The target is a Crp/Fnr family transcriptional regulator from Sphingobacterium.

Target sequence: MKREKILLTDYLDSIFPLWEKEVPKFMDYIEEIKLETDEPLPSQRGDIYFVSSGAIAKYHKKIPKRYITPGELIMIKFDSKPLFFRALEDSCILLIQRRDLYQLANNYPVTIQLYDQLLARQEQAADFRELVLEMPKAERLEMFRSKFSTIIPLINRTELASYLGVSREYLRRLF

Starting minibinder: SIQTFLYAARYTITAAKRPGFGFPLKELKEYQLEVGKKMLKEEGDQFTEEEIKELKQVIKDLKEAIKAMD

The two are predicted to dock like this:
């Protein structure tokens, strides 16, 4: 098993333990994308992305909305508006393209159930920023650190302040 | 194989659309329709009369299912 796929295998084992028996060719469709620091992820609706190493930032209208770290998915809804993703550091991303999902489902119909479970897990993870924004401003940086301490040095102060919903000057006082 | 395709297409035809966001079943049915048509045109002489009958019925069912989702 390739090193890059170990986290994905662990992820799949946790949400759909029989995935290897039920969808035996799933790993055959995995493509590897290497991104350099600041490189955009060329994202497409319906594709599934998994962060194997590195870190990715998600933006809407230049406002950071989510940070994705190793062991996490990025799934873009088929009816979603365009989103922008950028590598915060050199990253390895595993990809299954939308067309390959159709082939998988045509060969192994249980793929439909697997997809829906992946989506449910990703949606559980996606709302962290909303929780942070509900907190008093003085507590937001520490809440962010509790999950993202290792990527804080990769995020410039203007971007982090925008994520936390505070001014850059206010953020400086919290450090 | 034709039997794998027939099973998968029938599964998809009966799959209920999930509320909110889920697997794109209409697009999958469209993909399967094109695969089915291609199999019939290009490999039809390799199938039994019964298999051809089943394939034609599944193609018809896919068309109807896709139309019902509009």
């Amino acid at each position: 098993m390739k090193r890059e796929k170990i986290l994905l295998t662990d992820y799949l084992d946790s949400i759909f333990p029989l995935w290897e028996k039920e969808v035996p060719k799933f790993m055959d469709y995995i493509e590897e994308i290497k991104l350099e620091t600041d490189e955009p992820l060329p994202s497409q609706r319906g594709d599934i992305y998994f962060v194997s190493s590195g870190a990715i930032a998600k933006y809407h209208k230049k406002i950071p909305k989510r940070y994705i770290t190793p062991g996490e998915l990025i799934m873009i809804k088929f009816d979603s508006k365009p989103l922008f993703f950028r590598a915060l550091e050199d990253s390895c991303i595993l990809l299954i393209q939308r067309r390959d999902l159709y082939q998988l489902a045509n060969n192994y119909p249980v793929t439909i159930q697997l997809y829906d479970q992946l989506l449910a897990r990703q949606e559980q993870a996606a709302d962290f920023r909303e929780l942070v924004l509900e907190m008093p401003k003085a507590e937001r940086l520490e809440m962010f650190r509790s999950k993202f301490s290792t990527i804080i040095p990769l995020i410039n102060r203007t971007e982090l302040a925008s994520y936390l919903g505070v001014s850059r000057e206010y953020l400086r006082r919290l450090f | 194989s034709i039997q794998t395709f027939l099973y998968a297409a029938r599964y998809t035809i009966t799959a209920a659309k999930r509320p909110g966001f889920g697997f794109p079943l209409k697009e999958l049915k469209e993909y399967q329709l094109e695969v089915g048509k291609k199999m019939l045109k290009e490999e039809g002489d390799q199938f039994t009369e019964e298999e051809i009958k089943e394939l034609k019925q599944v193609i018809k069912d896919l068309k109807e299912a896709i139309k019902a989702m509009d």

All structures and outcomes here were computed, and none was measured in a laboratory.

## Variant 1: A8G, G22R, Y31F

Binder A8, in helix 1, rested against target N106, while loop residue G22 grazed target Y115, D116 and L119. Binder Y31, in helix 2, lay against target R99, Y102, Q103 and N106. Binding with A8G, G22R and Y31F was predicted to improve, and this variant became the working design.

R22 packed against target D116 and L119, made a backbone hydrogen bond to D116 and formed a salt bridge with E123, despite the like charge of K77 nearby. G8 and F31 eased away from target N106, binder T4 gained target N107, and binder P24 lost target Y102. The arginine plausibly helped, but no edit was isolated.

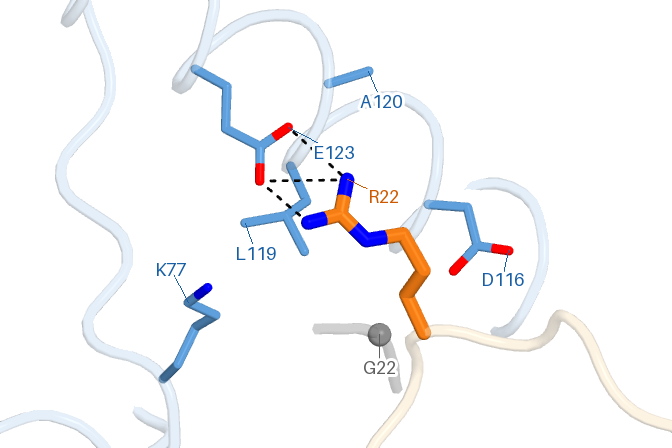
G22R, with the old side chain gray, the new one orange and target K77, D116, L119, A120 and E123 blue. The close-ups each come from a single predicted structure, whose polar contacts are dashed; a bond that most other predictions lack is treated as absent in the text.

## Variant 2: F5Q, E27M, F31S

Binder F5, in helix 1, brushed target N106. In helix 2, E27 contacted target F78 and Y102, and F31 covered target R99, Y102 and Q103. The F5Q, E27M, F31S variant was expected to bind far more weakly than the working design and was dropped.

No reliable binding pose emerged. Serine probably left bare the surface that the phenyl ring had covered, although the other edits may have contributed.

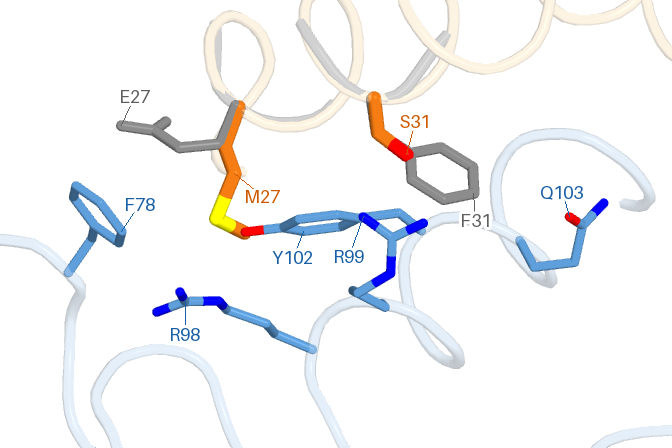
F31S and E27M laid onto the earlier design's pose, near target F78, R99, Y102 and Q103.

## Variant 3: K29L

Binder K29, in helix 2, had no persistent contact with the target. For this binder, K29L helped predicted binding, and it was kept.

L29 made no lasting contact either, so the contacts did not explain the gain. Leucine may have stabilized the helix or its packing within the binder.

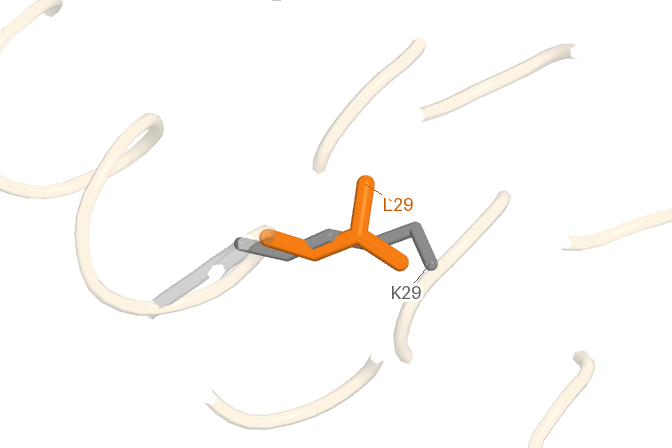
K29L, with no target residue close enough to draw.

## Variant 4: F23Y

Binder F23 reached from the loop into a pocket formed by target L101, Y102, A105, I112 and Y115, and made a backbone hydrogen bond to D116. The F23Y variant, set against the working design, was modelled as a far weaker binder and was discarded.

The binder could no longer be placed with confidence. Tyrosine adds only a hydroxyl, which suggested that this largely nonpolar pocket lacked either room or a hydrogen-bond partner for it.

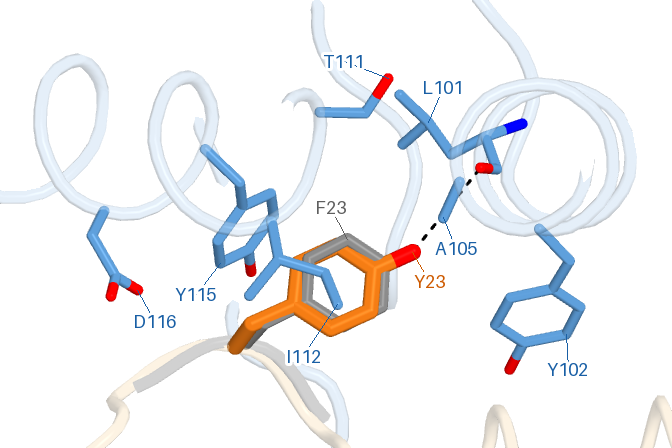
F23Y among target L101, Y102, A105, I112, Y115 and D116.

## Variant 5: Y11L

Binder Y11, in helix 1, spanned target P109 and I112. Once Y11L was introduced, the binder was predicted to hold the target far more loosely, so Y11 stayed.

L11 still met target P109 but missed I112, and binder Y7 also lost its contact with P109. The longer aromatic side chain apparently covered both nonpolar residues and helped seat helix 1.

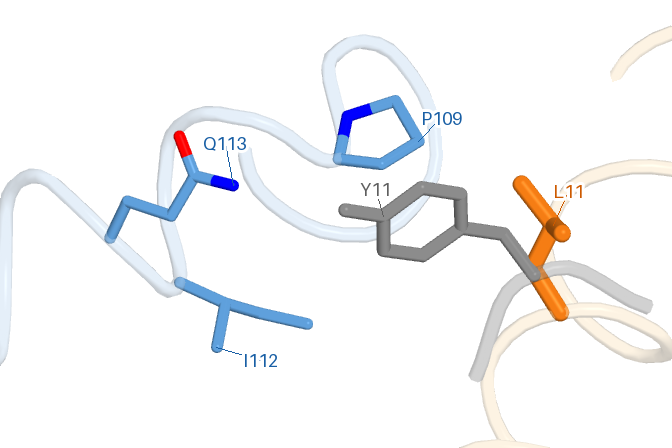
Y11L beside target P109, I112 and Q113.

## Variant 6: A9G, F31Y

Binder A9, in helix 1, skimmed target N106, and F31 lay across target R99, Y102 and Q103. Computed binding worsened with A9G and F31Y, and neither was kept.

Both positions retained their contacts, but binder E27 lost target F78. Glycine may have loosened helix 1, or the restored hydroxyl may have shifted helix 2. Phenylalanine had now been on the favored side of both comparisons with tyrosine at position 31, though never as the only difference.

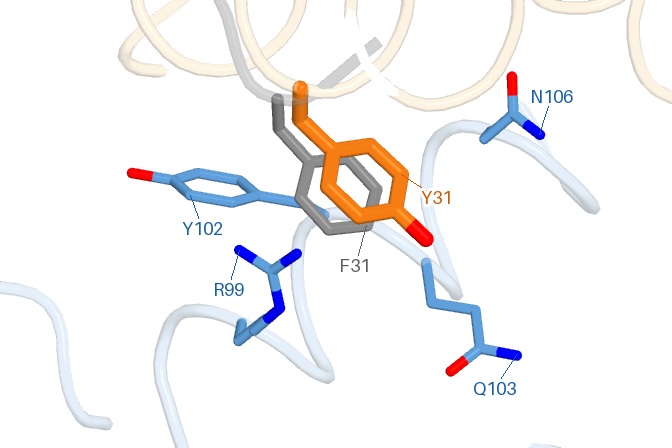
F31Y beside target R99, Y102, Q103 and N106.

## Variant 7: F5N, K37E

Binder F5 made only glancing contact with target N106, and K37, in helix 2, had no regular target partner. The F5N, K37E variant was expected to bind more strongly than the working design and replaced it.

N5 hydrogen-bonded to target N106, while E37 stayed off the interface. A small amide probably suited that polar partner better than a phenyl ring, although the charge reversal at position 37 could also have mattered.

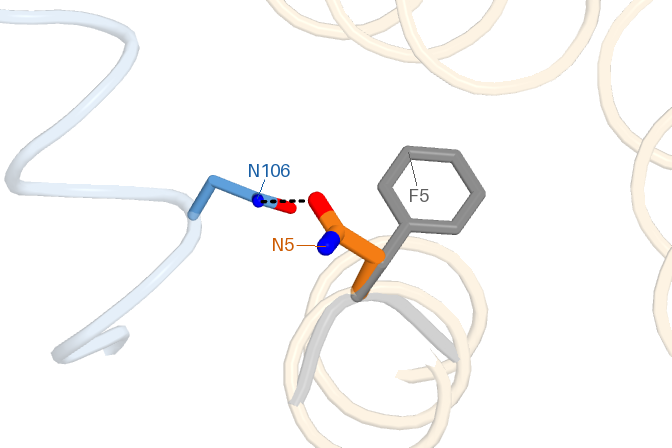
F5N beside target N106.

## Variant 8: K53A, K60A, D70N

Binder K53 and K60, in helix 3, and D70, at the chain's end, had no stable target contacts. For this binder, K53A, K60A and D70N together were neutral for predicted binding, and they were not carried forward.

The replacements did not engage the target either, which probably explained why removing these charges mattered so little.

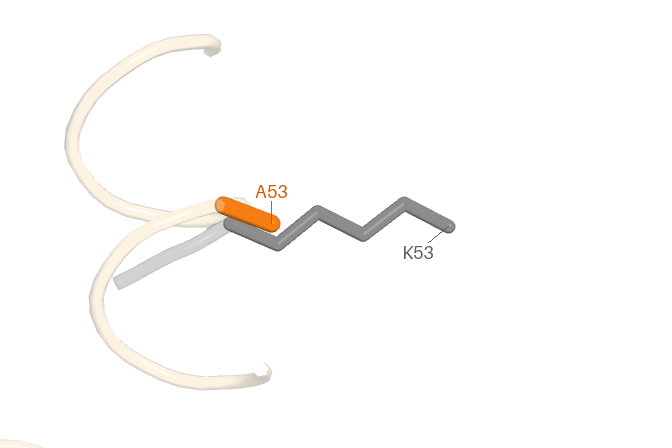
K53A, with no target residue near enough to show.

## Variant 9: Y7I

Binder Y7, in helix 1, leaned on target P109. Set against the working design, the Y7I variant was modelled as an equivalent binder, and Y7 was retained.

I7 had no consistent target contact. The lost packing seemed dispensable, perhaps because binder Y11 also covered target P109.

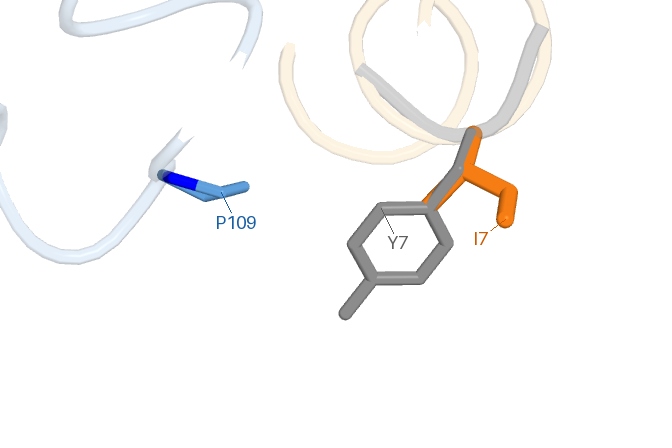
Y7I beside target P109.

## Variant 10: Y7W, Y11I, L28N

Binder Y7 touched target P109, and Y11 touched target P109 and I112. Binder L28, in helix 2, nestled among target Y102, A105 and I112. With Y7W, Y11I and L28N in place, the binder was predicted to bind far more loosely, and the edits were rejected.

Its pose was too uncertain to assign contacts. Losing the ring at position 11 had already been costly, and asparagine at 28 would face a nonpolar patch with a polar group. Either could have driven the decline, and an effect of W7 could not be excluded.

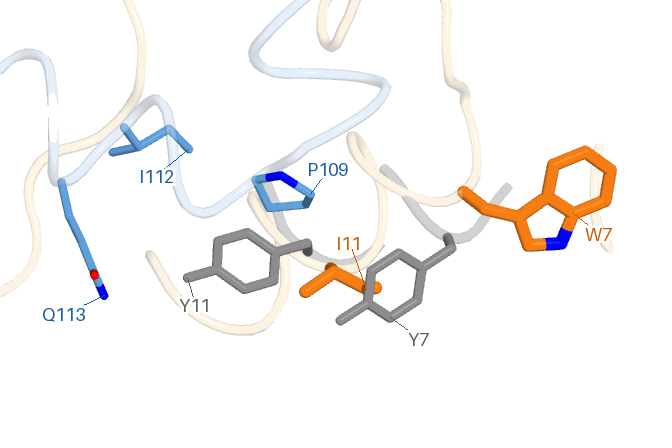
Y11I and Y7W laid onto the earlier design's pose, near target P109, I112 and Q113.

## Variant 11: G20A, F23Y

In the binder's loop, G20 lightly touched target D116, and F23 filled the pocket lined by target L101, Y102, A105, I112 and Y115. Predicted binding with G20A and F23Y worsened sharply, leaving the working design unchanged.

No dependable pose was found. F23Y alone had done the same, so it was the likely cause, and G20A did not compensate.

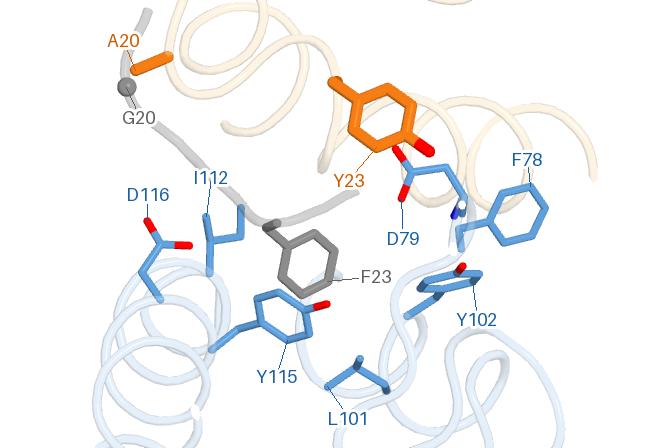
F23Y and G20A laid onto the earlier design's pose, near target L101, Y102, I112, Y115 and D116.

## Variant 12: N5H, R22H

Binder N5 hydrogen-bonded to target N106. Binder R22 lay against target D116 and L119, paired with E123 and sat near K77. The N5H, R22H variant was expected to bind on par with the working design and was not adopted.

H5 preserved the hydrogen bond. H22 kept the packing and the backbone hydrogen bond to target D116, but lost both the salt bridge and the like-charge approach to target K77. Those changes may have offset each other, or packing may have mattered more than charge here.

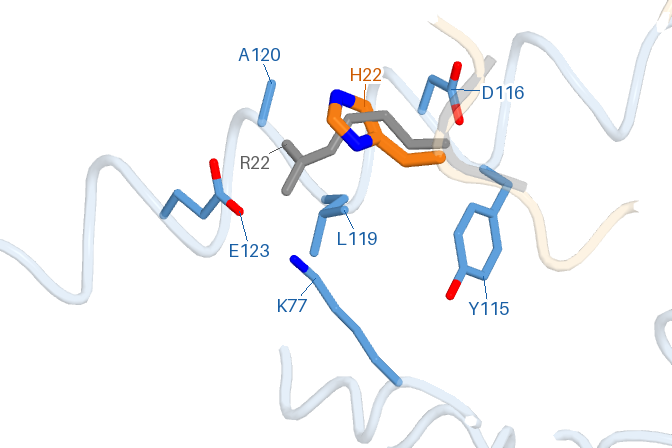
R22H near target K77, D116, L119 and E123.

## Variant 13: F23L, L25T

Binder F23 occupied its nonpolar pocket, and L25, in helix 2, rested on target I112. For this binder, F23L with L25T greatly hindered predicted binding, and both were dropped.

The complex had no well-defined arrangement. Leucine probably filled the pocket less completely than a flat ring, while threonine offered target I112 less nonpolar surface. Their effects could not be separated.

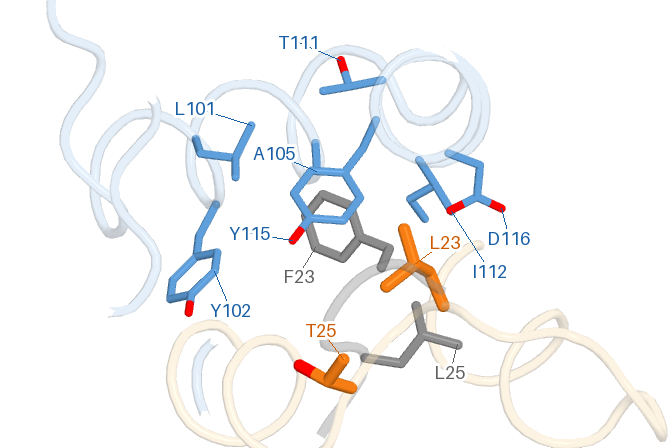
F23L and L25T laid onto the earlier design's pose, near target L101, Y102, A105, I112 and Y115.

## Variant 14: N5Y, L28H

Binder N5 formed its hydrogen bond to target N106, and L28 contacted target Y102, A105 and I112. Compared with the working design, the N5Y, L28H variant was modelled as a far weaker binder and was set aside.

It could not be positioned reliably. Polar histidine probably suited the nonpolar patch poorly, although bulky tyrosine at position 5 may also have disrupted the hydrogen bond.

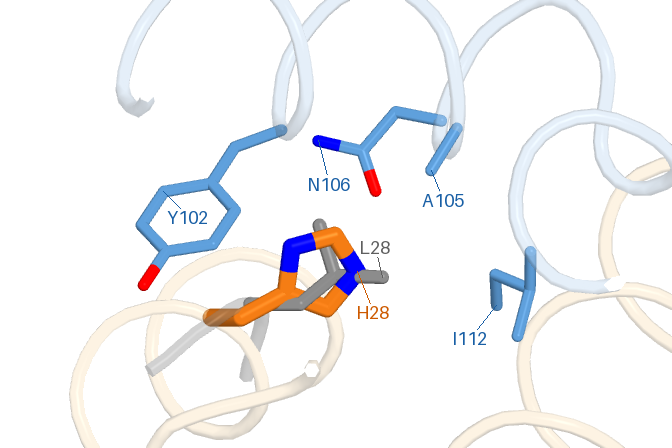
L28H beside target Y102, A105, N106 and I112.

## Variant 15: L28M

Binder L28 bridged target Y102, A105 and I112. Once L28M was made, the binder was predicted to bind more loosely, so leucine remained.

M28 kept target Y102 and A105 but exchanged I112 for N106. Binder L25 also lost target I112, while binder P24 gained target F78 and Y102. Branched leucine apparently held helix 2 against target I112 better than flexible methionine did, and the new loop contacts did not make up the difference.

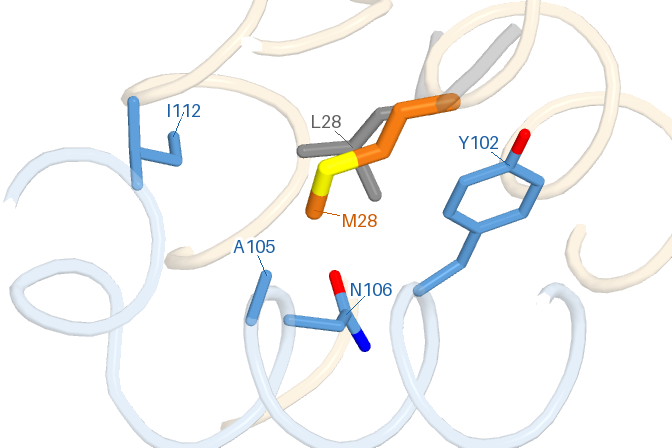
L28M beside target Y102, A105, N106 and I112.

## The final design

The best design was variant 7, carrying F5N, A8G, G22R, K29L, Y31F and K37E. It was predicted to bind far better than the starting design, with a confidently modelled interface.

Final sequence: SIQTNLYGARYTITAAKRPGFRFPLKELLEFQLEVGEKMLKEEGDQFTEEEIKELKQVIKDLKEAIKAMD

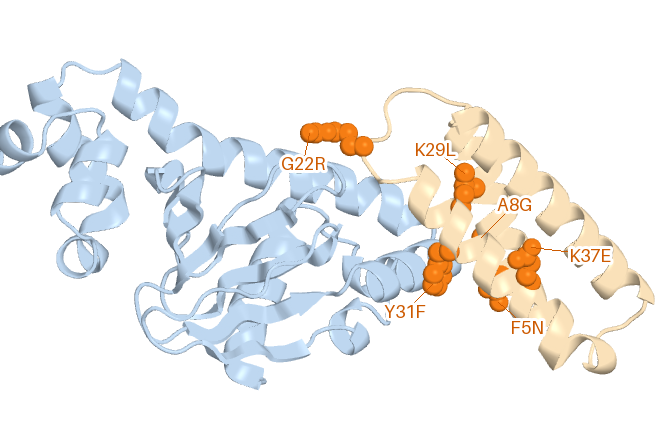
The final complex, with the target pale blue, the binder pale orange and side chains that differ from the start as orange spheres.

## What the predictions favored

The predictions favored closely fitted nonpolar side chains around target Y102, A105, P109 and I112. On the binder, that meant phenylalanine in the pocket at position 23, leucine at 28 and tyrosine at 11. Phenylalanine at 31 and leucine at 25 extended this surface, though their support came only from combined edits.

At the rim, the favored designs had asparagine or histidine at binder position 5, hydrogen-bonding to target N106. They had arginine or histidine at 22, lying against target D116 and L119. Leucine at binder position 29 helped without steady target contact, while position 7 tolerated isoleucine, and positions 53, 60 and 70 tolerated losing their charges together.

The predictions argued against adding a hydroxyl at binder position 23, replacing the ring at 11 with a smaller aliphatic side chain, or using methionine at 28. Less directly, they also disfavored polar residues at 28 and smaller side chains at 23 or 31.